Engineer: What surface does this nanobody cover on its target, the Surface-adhesin protein E-like domain-containing protein from Burkholderia?

Analyst: Mostly beta strands, with aromatic and aliphatic side chains bordered by loops that carry acidic residues. The structures and outcomes we discuss are computed, so they are plausible but unmeasured.

Engineer: The target sequence is: MAVAASPDVQILVDAGSVTKGSRGVIYVWTKTRYASPQTATGIEYAADMTRFALDCAGARYGITGGQFLNAQGKVLRQFDEPAAELEPIPVVSNIDAVARTVCTVDSGTWRGK

The starting binder is: QVQLVESGGGSVQAGGSLRLSCAASGSISSLKTMAWFRQAPGKGREGVAVIGGGIKGNDAVKGRFTISQDNAKNTLYLQMNSLKPEDTAMYYCAALRQPNFMNPLSDLGLYAYWGQGTQVTVSS

Predicted complex (target, then binder):
């Protein structure tokens, strides 16, 4: 499910990856594909996978894991952060776009409403 | 609450070196990503280097600048070598409590905490 696209990036939500945790927190994987190889993080990668914890009612998020991938889909780096603290989602951000999409479809509640 | 205070800026001739520091204080134990940004006169703010998300990166000025943290992770450094007049800018420290994925140096809105900046001026 596409969430945002520009000439440089495409962000996809894996709707099949949505799971529900305690206290209404939703977990979801996203994939970001880049038009050009990225090297800003000390590796050369073409995509990343990011696992979000979303509090839709409170408009908060955390990142609980991630992977950096090459153009062939091979995982080059990964990390896991199961105890990530949630913090407010910045408006007008890629994370806001992900949360708006996921929370509208799966939660029925967004920003306390 | 997090406070970031940059220091180490100044004037230097081309080819010289400077080391910028960013002292973090307040509720800093869960900061996961820290970065340096810069803004030259009349230009937008651009990413210089980032550390976090299990990945250390410093590619904005390709090989001339190195980002690092001390063991306590309450001070961020930017070692700037082989300085050029085009490196003249206000340099800002930024931080957030999450690992930085999804355009770590191009999405300024991700960063919740910013310092006031330190000026670097490189003369020819």
């Amino acid at each position: 499910m596409a969430v945002a696209a520009s000439p440089d990036v495409q962000i996809l939500v894996d709707a099949g990856s949505v799971t529900k945790g305690s206290r209404g927190v939703i977990y979801v994987w996203t994939k970001t594909r880049y038009a050009s190889p990225q090297t800003a993080t000390g590796i050369e990668y073409a995509a990343d996978m990011t696992r979000f914890a979303l509090d839709c009612a409170g408009a908060r998020y955390g990142i609980t894991g991630g992977q950096f991938l090459n153009a062939q889909g091979k995982v080059l780096r990964q990390f896991d952060e199961p105890a990530a603290e949630l913090e407010p989602i910045p408006v007008v951000s890629n994370i806001d776009a992900v949360a708006r999409t996921v929370c509208t479809v799966d939660s029925g509640t967004w920003r306390g409403k | 609450q997090v406070q970031l205070v940059e220091s180490g800026g100044g004037s230097v001739q081309a080819g010289g070196s400077l080391r910028l520091s960013c002292a973090a204080s307040g509720s800093i134990s869960s900061l996961k990503t820290m970065a340096w940004f810069r803004q030259a006169p009349g230009k937008g703010r651009e990413g210089v280097a980032v550390i976090g998300g299990g990945i250390k990166g410093n590619d904005a000025v390709k090989g001339r600048f190195t980002i690092s943290q001390d063991n306590a992770k309450n001070t961020l450094y930017l070692q700037m070598n082989s300085l050029k007049p085009e490196d003249t800018a206000m340099y800002y420290c930024a931080a957030l409590r999450q690992p930085n994925f999804m355009n770590p140096l191009s999405d300024l809105g991700l960063y919740a905490y910013w310092g006031q900046g330190t000026q670097v001026t490189v003369s020819s």

Numbering runs sequentially along each chain, with no antibody scheme. What does the binder edit pair G53L/L96G do?

Analyst: It is predicted to boost binding. In CDR2, G53 only grazes target F79, whereas leucine rests against target F68. In CDR3, G96 gives up a faint contact with target E87, and binder Q98 gains a hydrogen bond to that glutamate. Either edit could be responsible, and this mutant becomes the current lead.

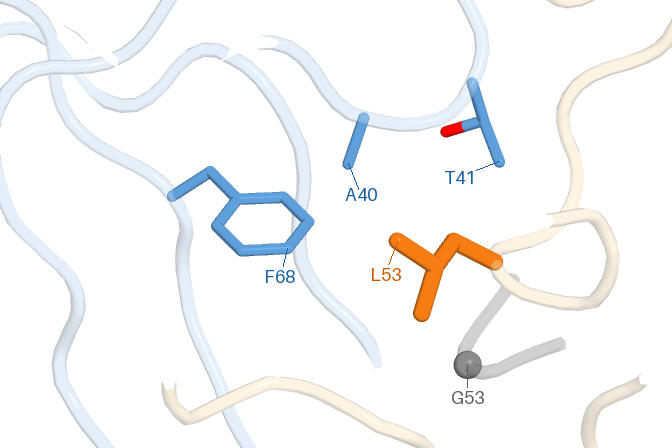
G53L near target A40, T41 and F68, with the old side chain gray, the new one orange and target residues blue. Here and below, any dashes link polar atoms that lie close in one sampled model; the text follows the consensus of the predictions, so the two can differ.

Engineer: What about G52E in CDR2?

Analyst: Predicted binding is essentially unchanged. Glycine has no lasting contact, and glutamate merely brushes target R77 without forming a salt bridge. CDR3 gains some contacts and loses another, and the lead stays.

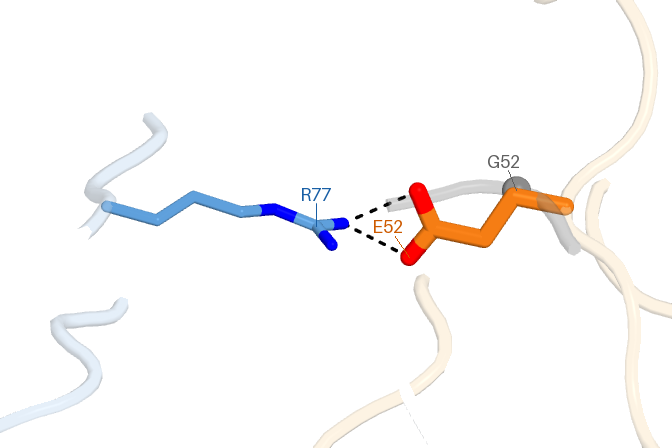
G52E beside target R77.

Engineer: And K32N/D59I?

Analyst: A large predicted loss. In the lead, CDR1's K32 lightly touches target E81, and CDR2's D59 has no stable partner. The mutant cannot be placed reliably, and those sparse contacts don't explain why.

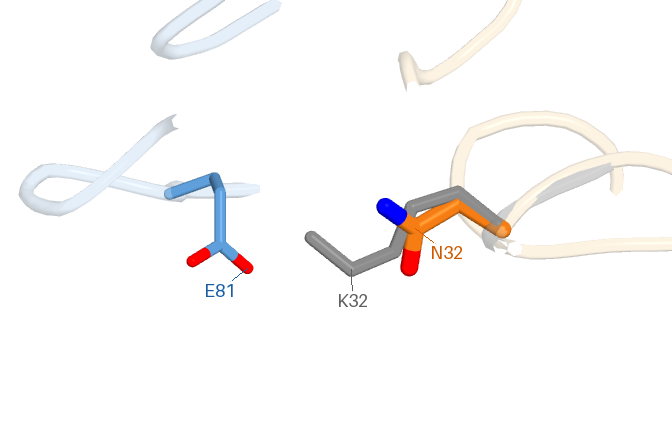
K32N near target E81, with the mutant laid onto the earlier design's pose.

Engineer: How does F101L/G109E in CDR3 fare?

Analyst: It comes out level in predicted binding, so neither edit is kept. Leucine retains phenylalanine's contacts with target G66, F68 and F79 and adds D48 and T50, suggesting an aromatic ring is optional here. E109 lies against target P90, which glycine hardly reaches.

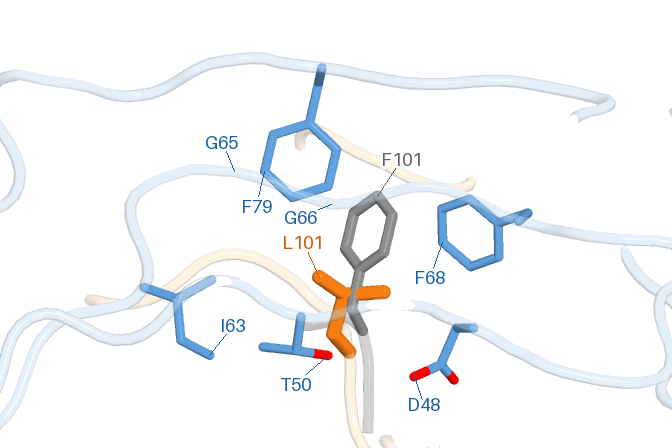
F101L among target D48, T50, G66, F68 and F79.

Engineer: What happens with R97Y/N103D, also in CDR3?

Analyst: The pair is predicted to diminish binding sharply, leaving no trustworthy bound arrangement. In the lead, R97 forms a salt bridge with target E85, and N103 has a backbone hydrogen bond with target Y34. Removing a positive charge and adding a negative one may suit this acidic surface poorly, though the edits aren't separated.

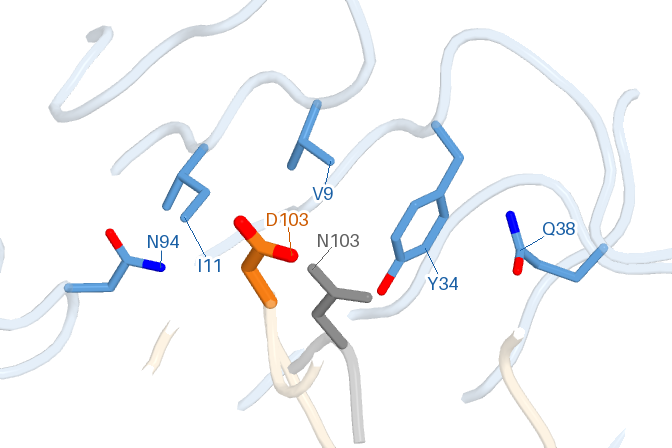
N103D near target I11, Y34, Q38 and N94.

Engineer: Suppose 53 returns to glycine, in L53G/F101P?

Analyst: Predicted binding holds about steady, and the lead stands. G53 loosens the contact with target F68, and P101 trades phenylalanine's contacts for a graze of target I63. Binder N100 now meets target F68, while binder M102 and L110 reach target I95, which may compensate.

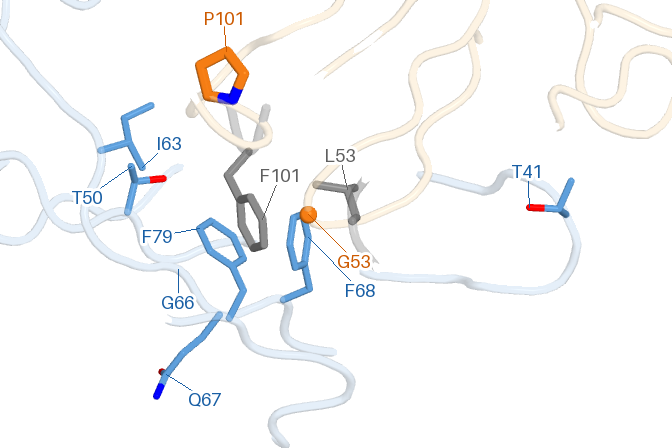
L53G/F101P with target T41, I63, F68 and F79.

Engineer: And L53N/F101V?

Analyst: No appreciable predicted change, so the lead is retained. N53 contacts target F79 instead of F68. Valine keeps target F68 and F79, exchanging G66 for T50 and I63. Both positions appear tolerant, at least in these combinations.

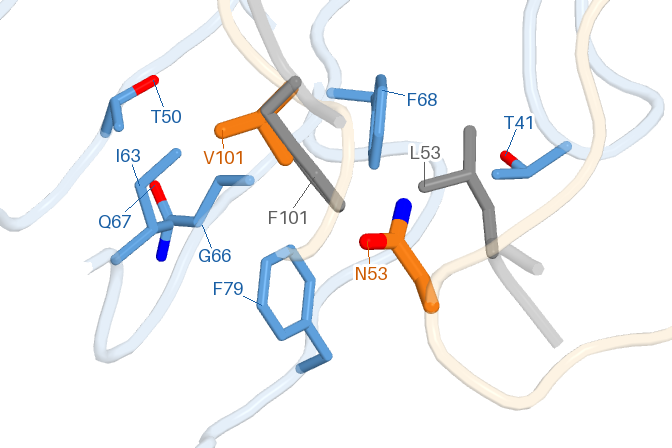
L53N/F101V with target T50, I63, F68 and F79.

Engineer: What of P104N/G109V in CDR3?

Analyst: That gives a predicted loss. Valine makes firmer contact with target P90 than glycine does, but binder N103 loses its backbone hydrogen bond with target Y34. Neither residue at 104 steadily touches the target. Proline may help shape the loop, although valine could also be at fault.

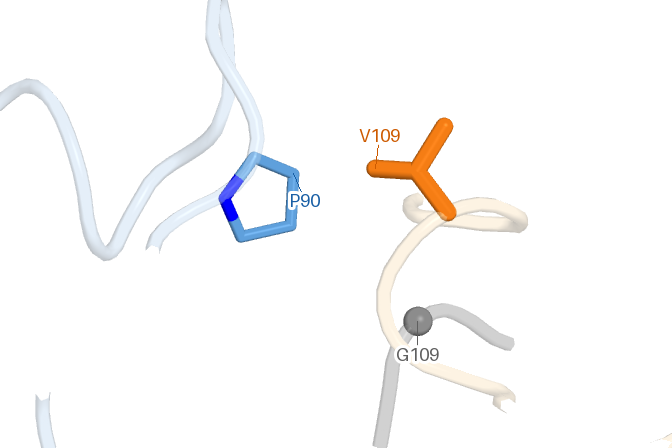
G109V beside target P90.

Engineer: How about Q98K/M102Q, in the same loop?

Analyst: Predicted binding falls steeply, and no dependable pose emerges. In the lead, Q98 nestles against target Y61, G62, I63 and E87, hydrogen bonding to E87 and the backbones of I63 and E85. M102 sits among target I11, T50, F52 and N94. Lysine lacks the amide's ability to both donate and accept hydrogen bonds, and glutamine brings polarity to a largely nonpolar site. Either might matter.

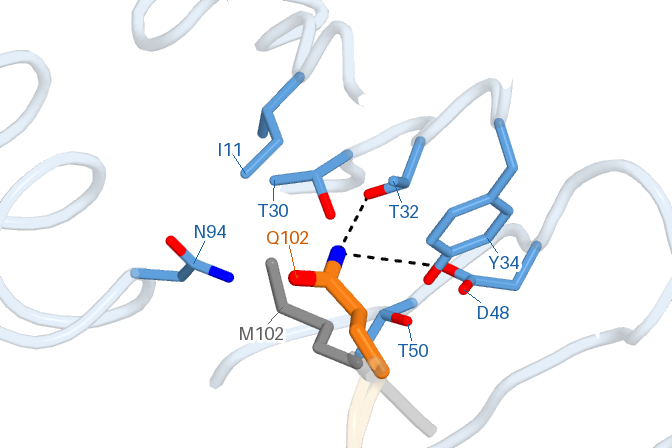
M102Q near target I11, T32, T50 and N94.

Engineer: What does I55L/G109A do?

Analyst: It brings a predicted gain and becomes the current lead. CDR2 residue 55 moves from target R77 to F68, a natural partner for leucine, and alanine's methyl settles against target P90. Binder R97 and L105 gain contacts with target E87 and A40 respectively, and binder D107 hydrogen bonds to target N94. The credit can't be divided between the edits.

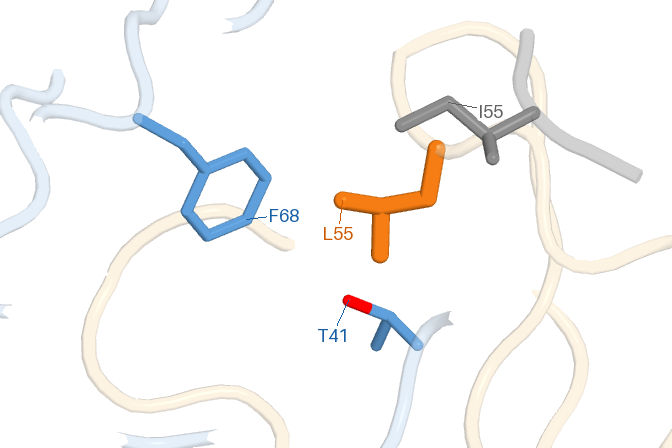
I55L near target T41 and F68, with the old binder laid onto the new pose.

Engineer: And F101I alone?

Analyst: This edit is predicted to boost binding, and it joins the lead. Isoleucine keeps target G66, F68 and F79, exchanges T50 and Q67 for D48, and adds backbone hydrogen bonds with target Y34 and Y45. Binder V50 also pairs backbone to backbone with target T41, although binder L55 leaves target F68. Isoleucine's shape may seat the loop better. Branching alone seems insufficient, since the valine and leucine mutants, with other edits present, show no predicted gain.

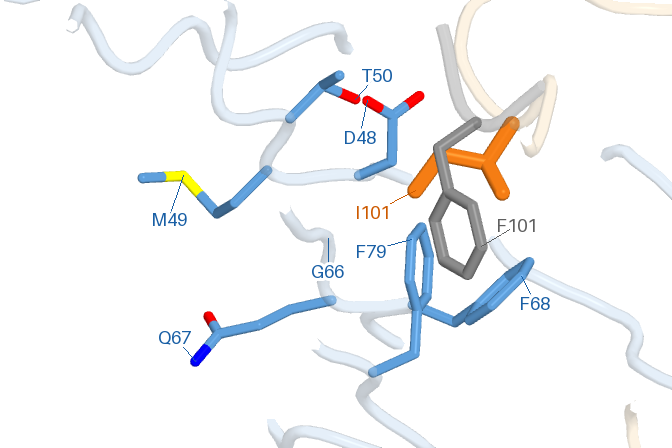
F101I among target D48, T50, G66, F68 and F79.

Engineer: What about M102W next door?

Analyst: The predicted loss is large. Tryptophan keeps methionine's contacts with target I11 and F52, adds T50, N94, I95 and V98, and hydrogen bonds to T32. Yet binder V50, I101 and D107 lose their hydrogen bonds with target T41, Y34 and N94 respectively. The bulky ring probably fits only by displacing the rest of the interface.

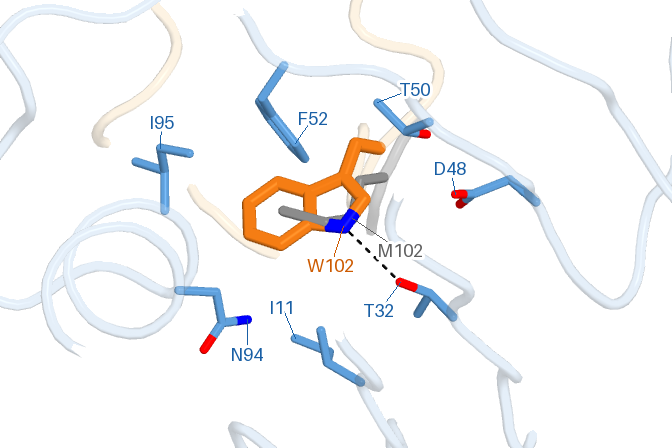
M102W among target I11, T32, F52, N94 and I95.

Engineer: And the smaller M102I?

Analyst: It is expected to diminish binding. Isoleucine still meets target I11 and F52 and adds T32, but binder V50 loses its backbone bond with target T41, and binder I101 leaves target G66. This site seems to prefer methionine's flexible, unbranched chain, so M102 stays.

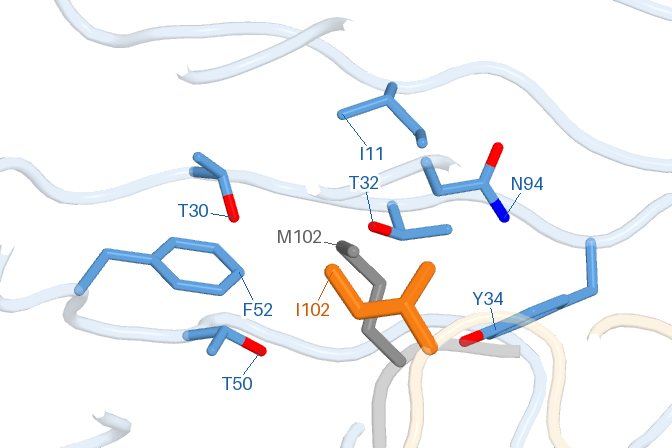
M102I among target I11, T32 and F52.

Engineer: How does Q98H compare with the lead?

Analyst: It shows a heavy predicted loss. Histidine preserves most of glutamine's contacts but misses the hydrogen bond to target I63's backbone. Binder I101 loses its bonds with target Y34 and Y45, and backbone pairing with target T41 shifts from binder V50 to K56, which also bonds to target G42. The ring apparently cannot reproduce the amide's geometry.

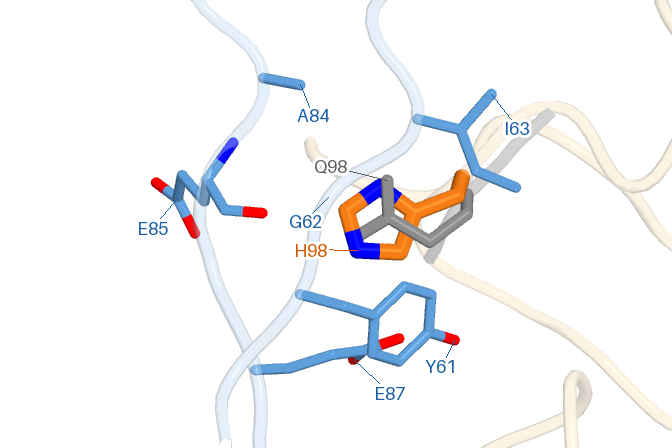
Q98H with target Y61, I63, E85 and E87.

Engineer: What comes of L55M/P99L?

Analyst: A predicted gain, making this the current lead. L55 touches target T41, while the longer methionine spans T41, F68 and R77. In CDR3, L99 keeps proline's contact with target F79 but cedes target I63 to binder N100. Binder K56 gains a backbone hydrogen bond with target R77, and binder L110 meets target P90. Longer reach or a freer loop could each contribute.

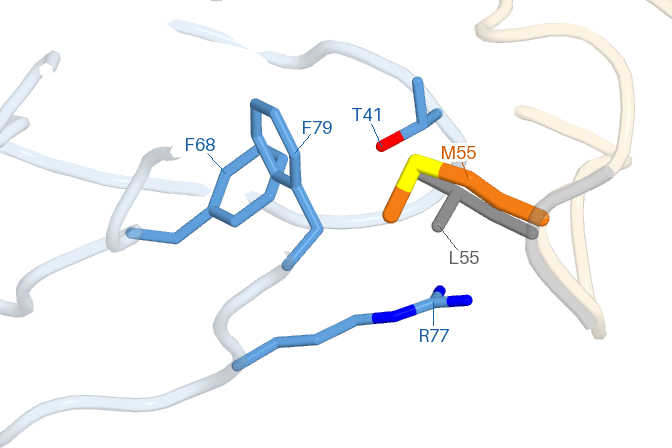
L55M with target T41, F68, R77 and F79.

Engineer: And Q98G/L110Y?

Analyst: Together they are predicted to diminish binding greatly. Glycine forfeits all of glutamine's steady contacts. In CDR3, Y110 keeps target I95 but swaps P90 for Y61, and binder K56 loses its bond with target R77. Given the Q98H result, removing glutamine is the likelier cause, though tyrosine isn't tested alone.

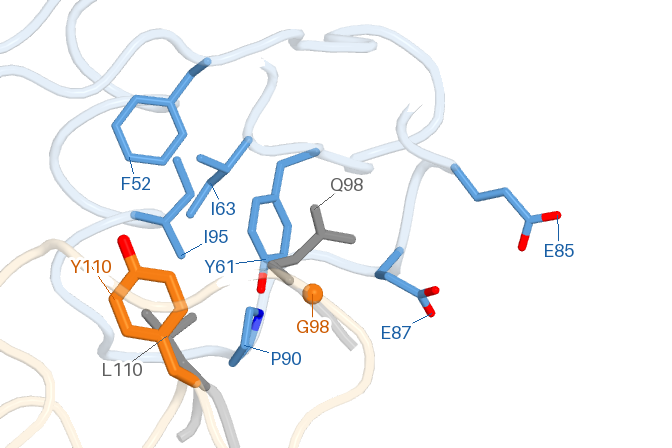
Q98G/L110Y with target Y61, I63, E85, E87, P90 and I95.

Engineer: Which design is best overall?

Analyst: The one carrying G53L/I55M/L96G/P99L/F101I/G109A, with a large predicted gain over the start and a confidently modelled interface. Its sequence is: QVQLVESGGGSVQAGGSLRLSCAASGSISSLKTMAWFRQAPGKGREGVAVIGLGMKGNDAVKGRFTISQDNAKNTLYLQMNSLKPEDTAMYYCAAGRQLNIMNPLSDLALYAYWGQGTQVTVSS

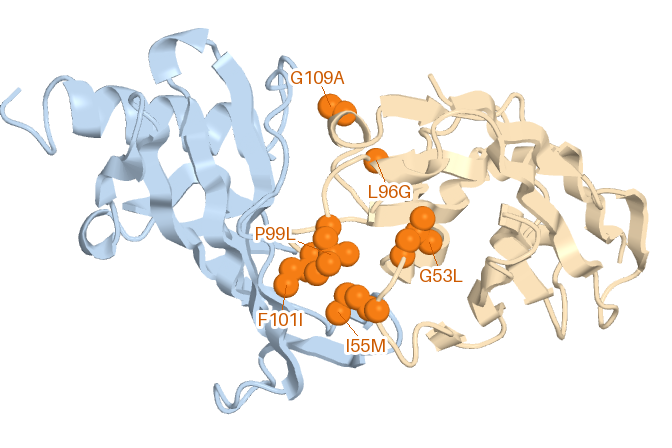
The whole final complex, with the target pale blue, the binder pale orange and side chains that differ from the start as orange spheres.

Engineer: So what does this target want from a binder?

Analyst: The predictions favor a CDR3 anchored by glutamine at 98, bonding to target E87 and the I63 and E85 backbones, and by methionine at 102, against target I11 and F52. Position 101, over target F68 and F79, tolerates several nonpolar residues, with isoleucine the only one giving a predicted gain.

With less certainty, because these edits come in pairs, they favor methionine at binder 55 across target T41, F68 and R77, leucine at 99 on target F79, and alanine at 109 on target P90. They also support keeping binder K32 and R97 opposite the target's glutamates.

Avoid replacing binder Q98 or putting bulky or branched residues at 102, and be wary of changing N103 or P104. Extra local contacts can come with a predicted loss when hydrogen bonds elsewhere give way.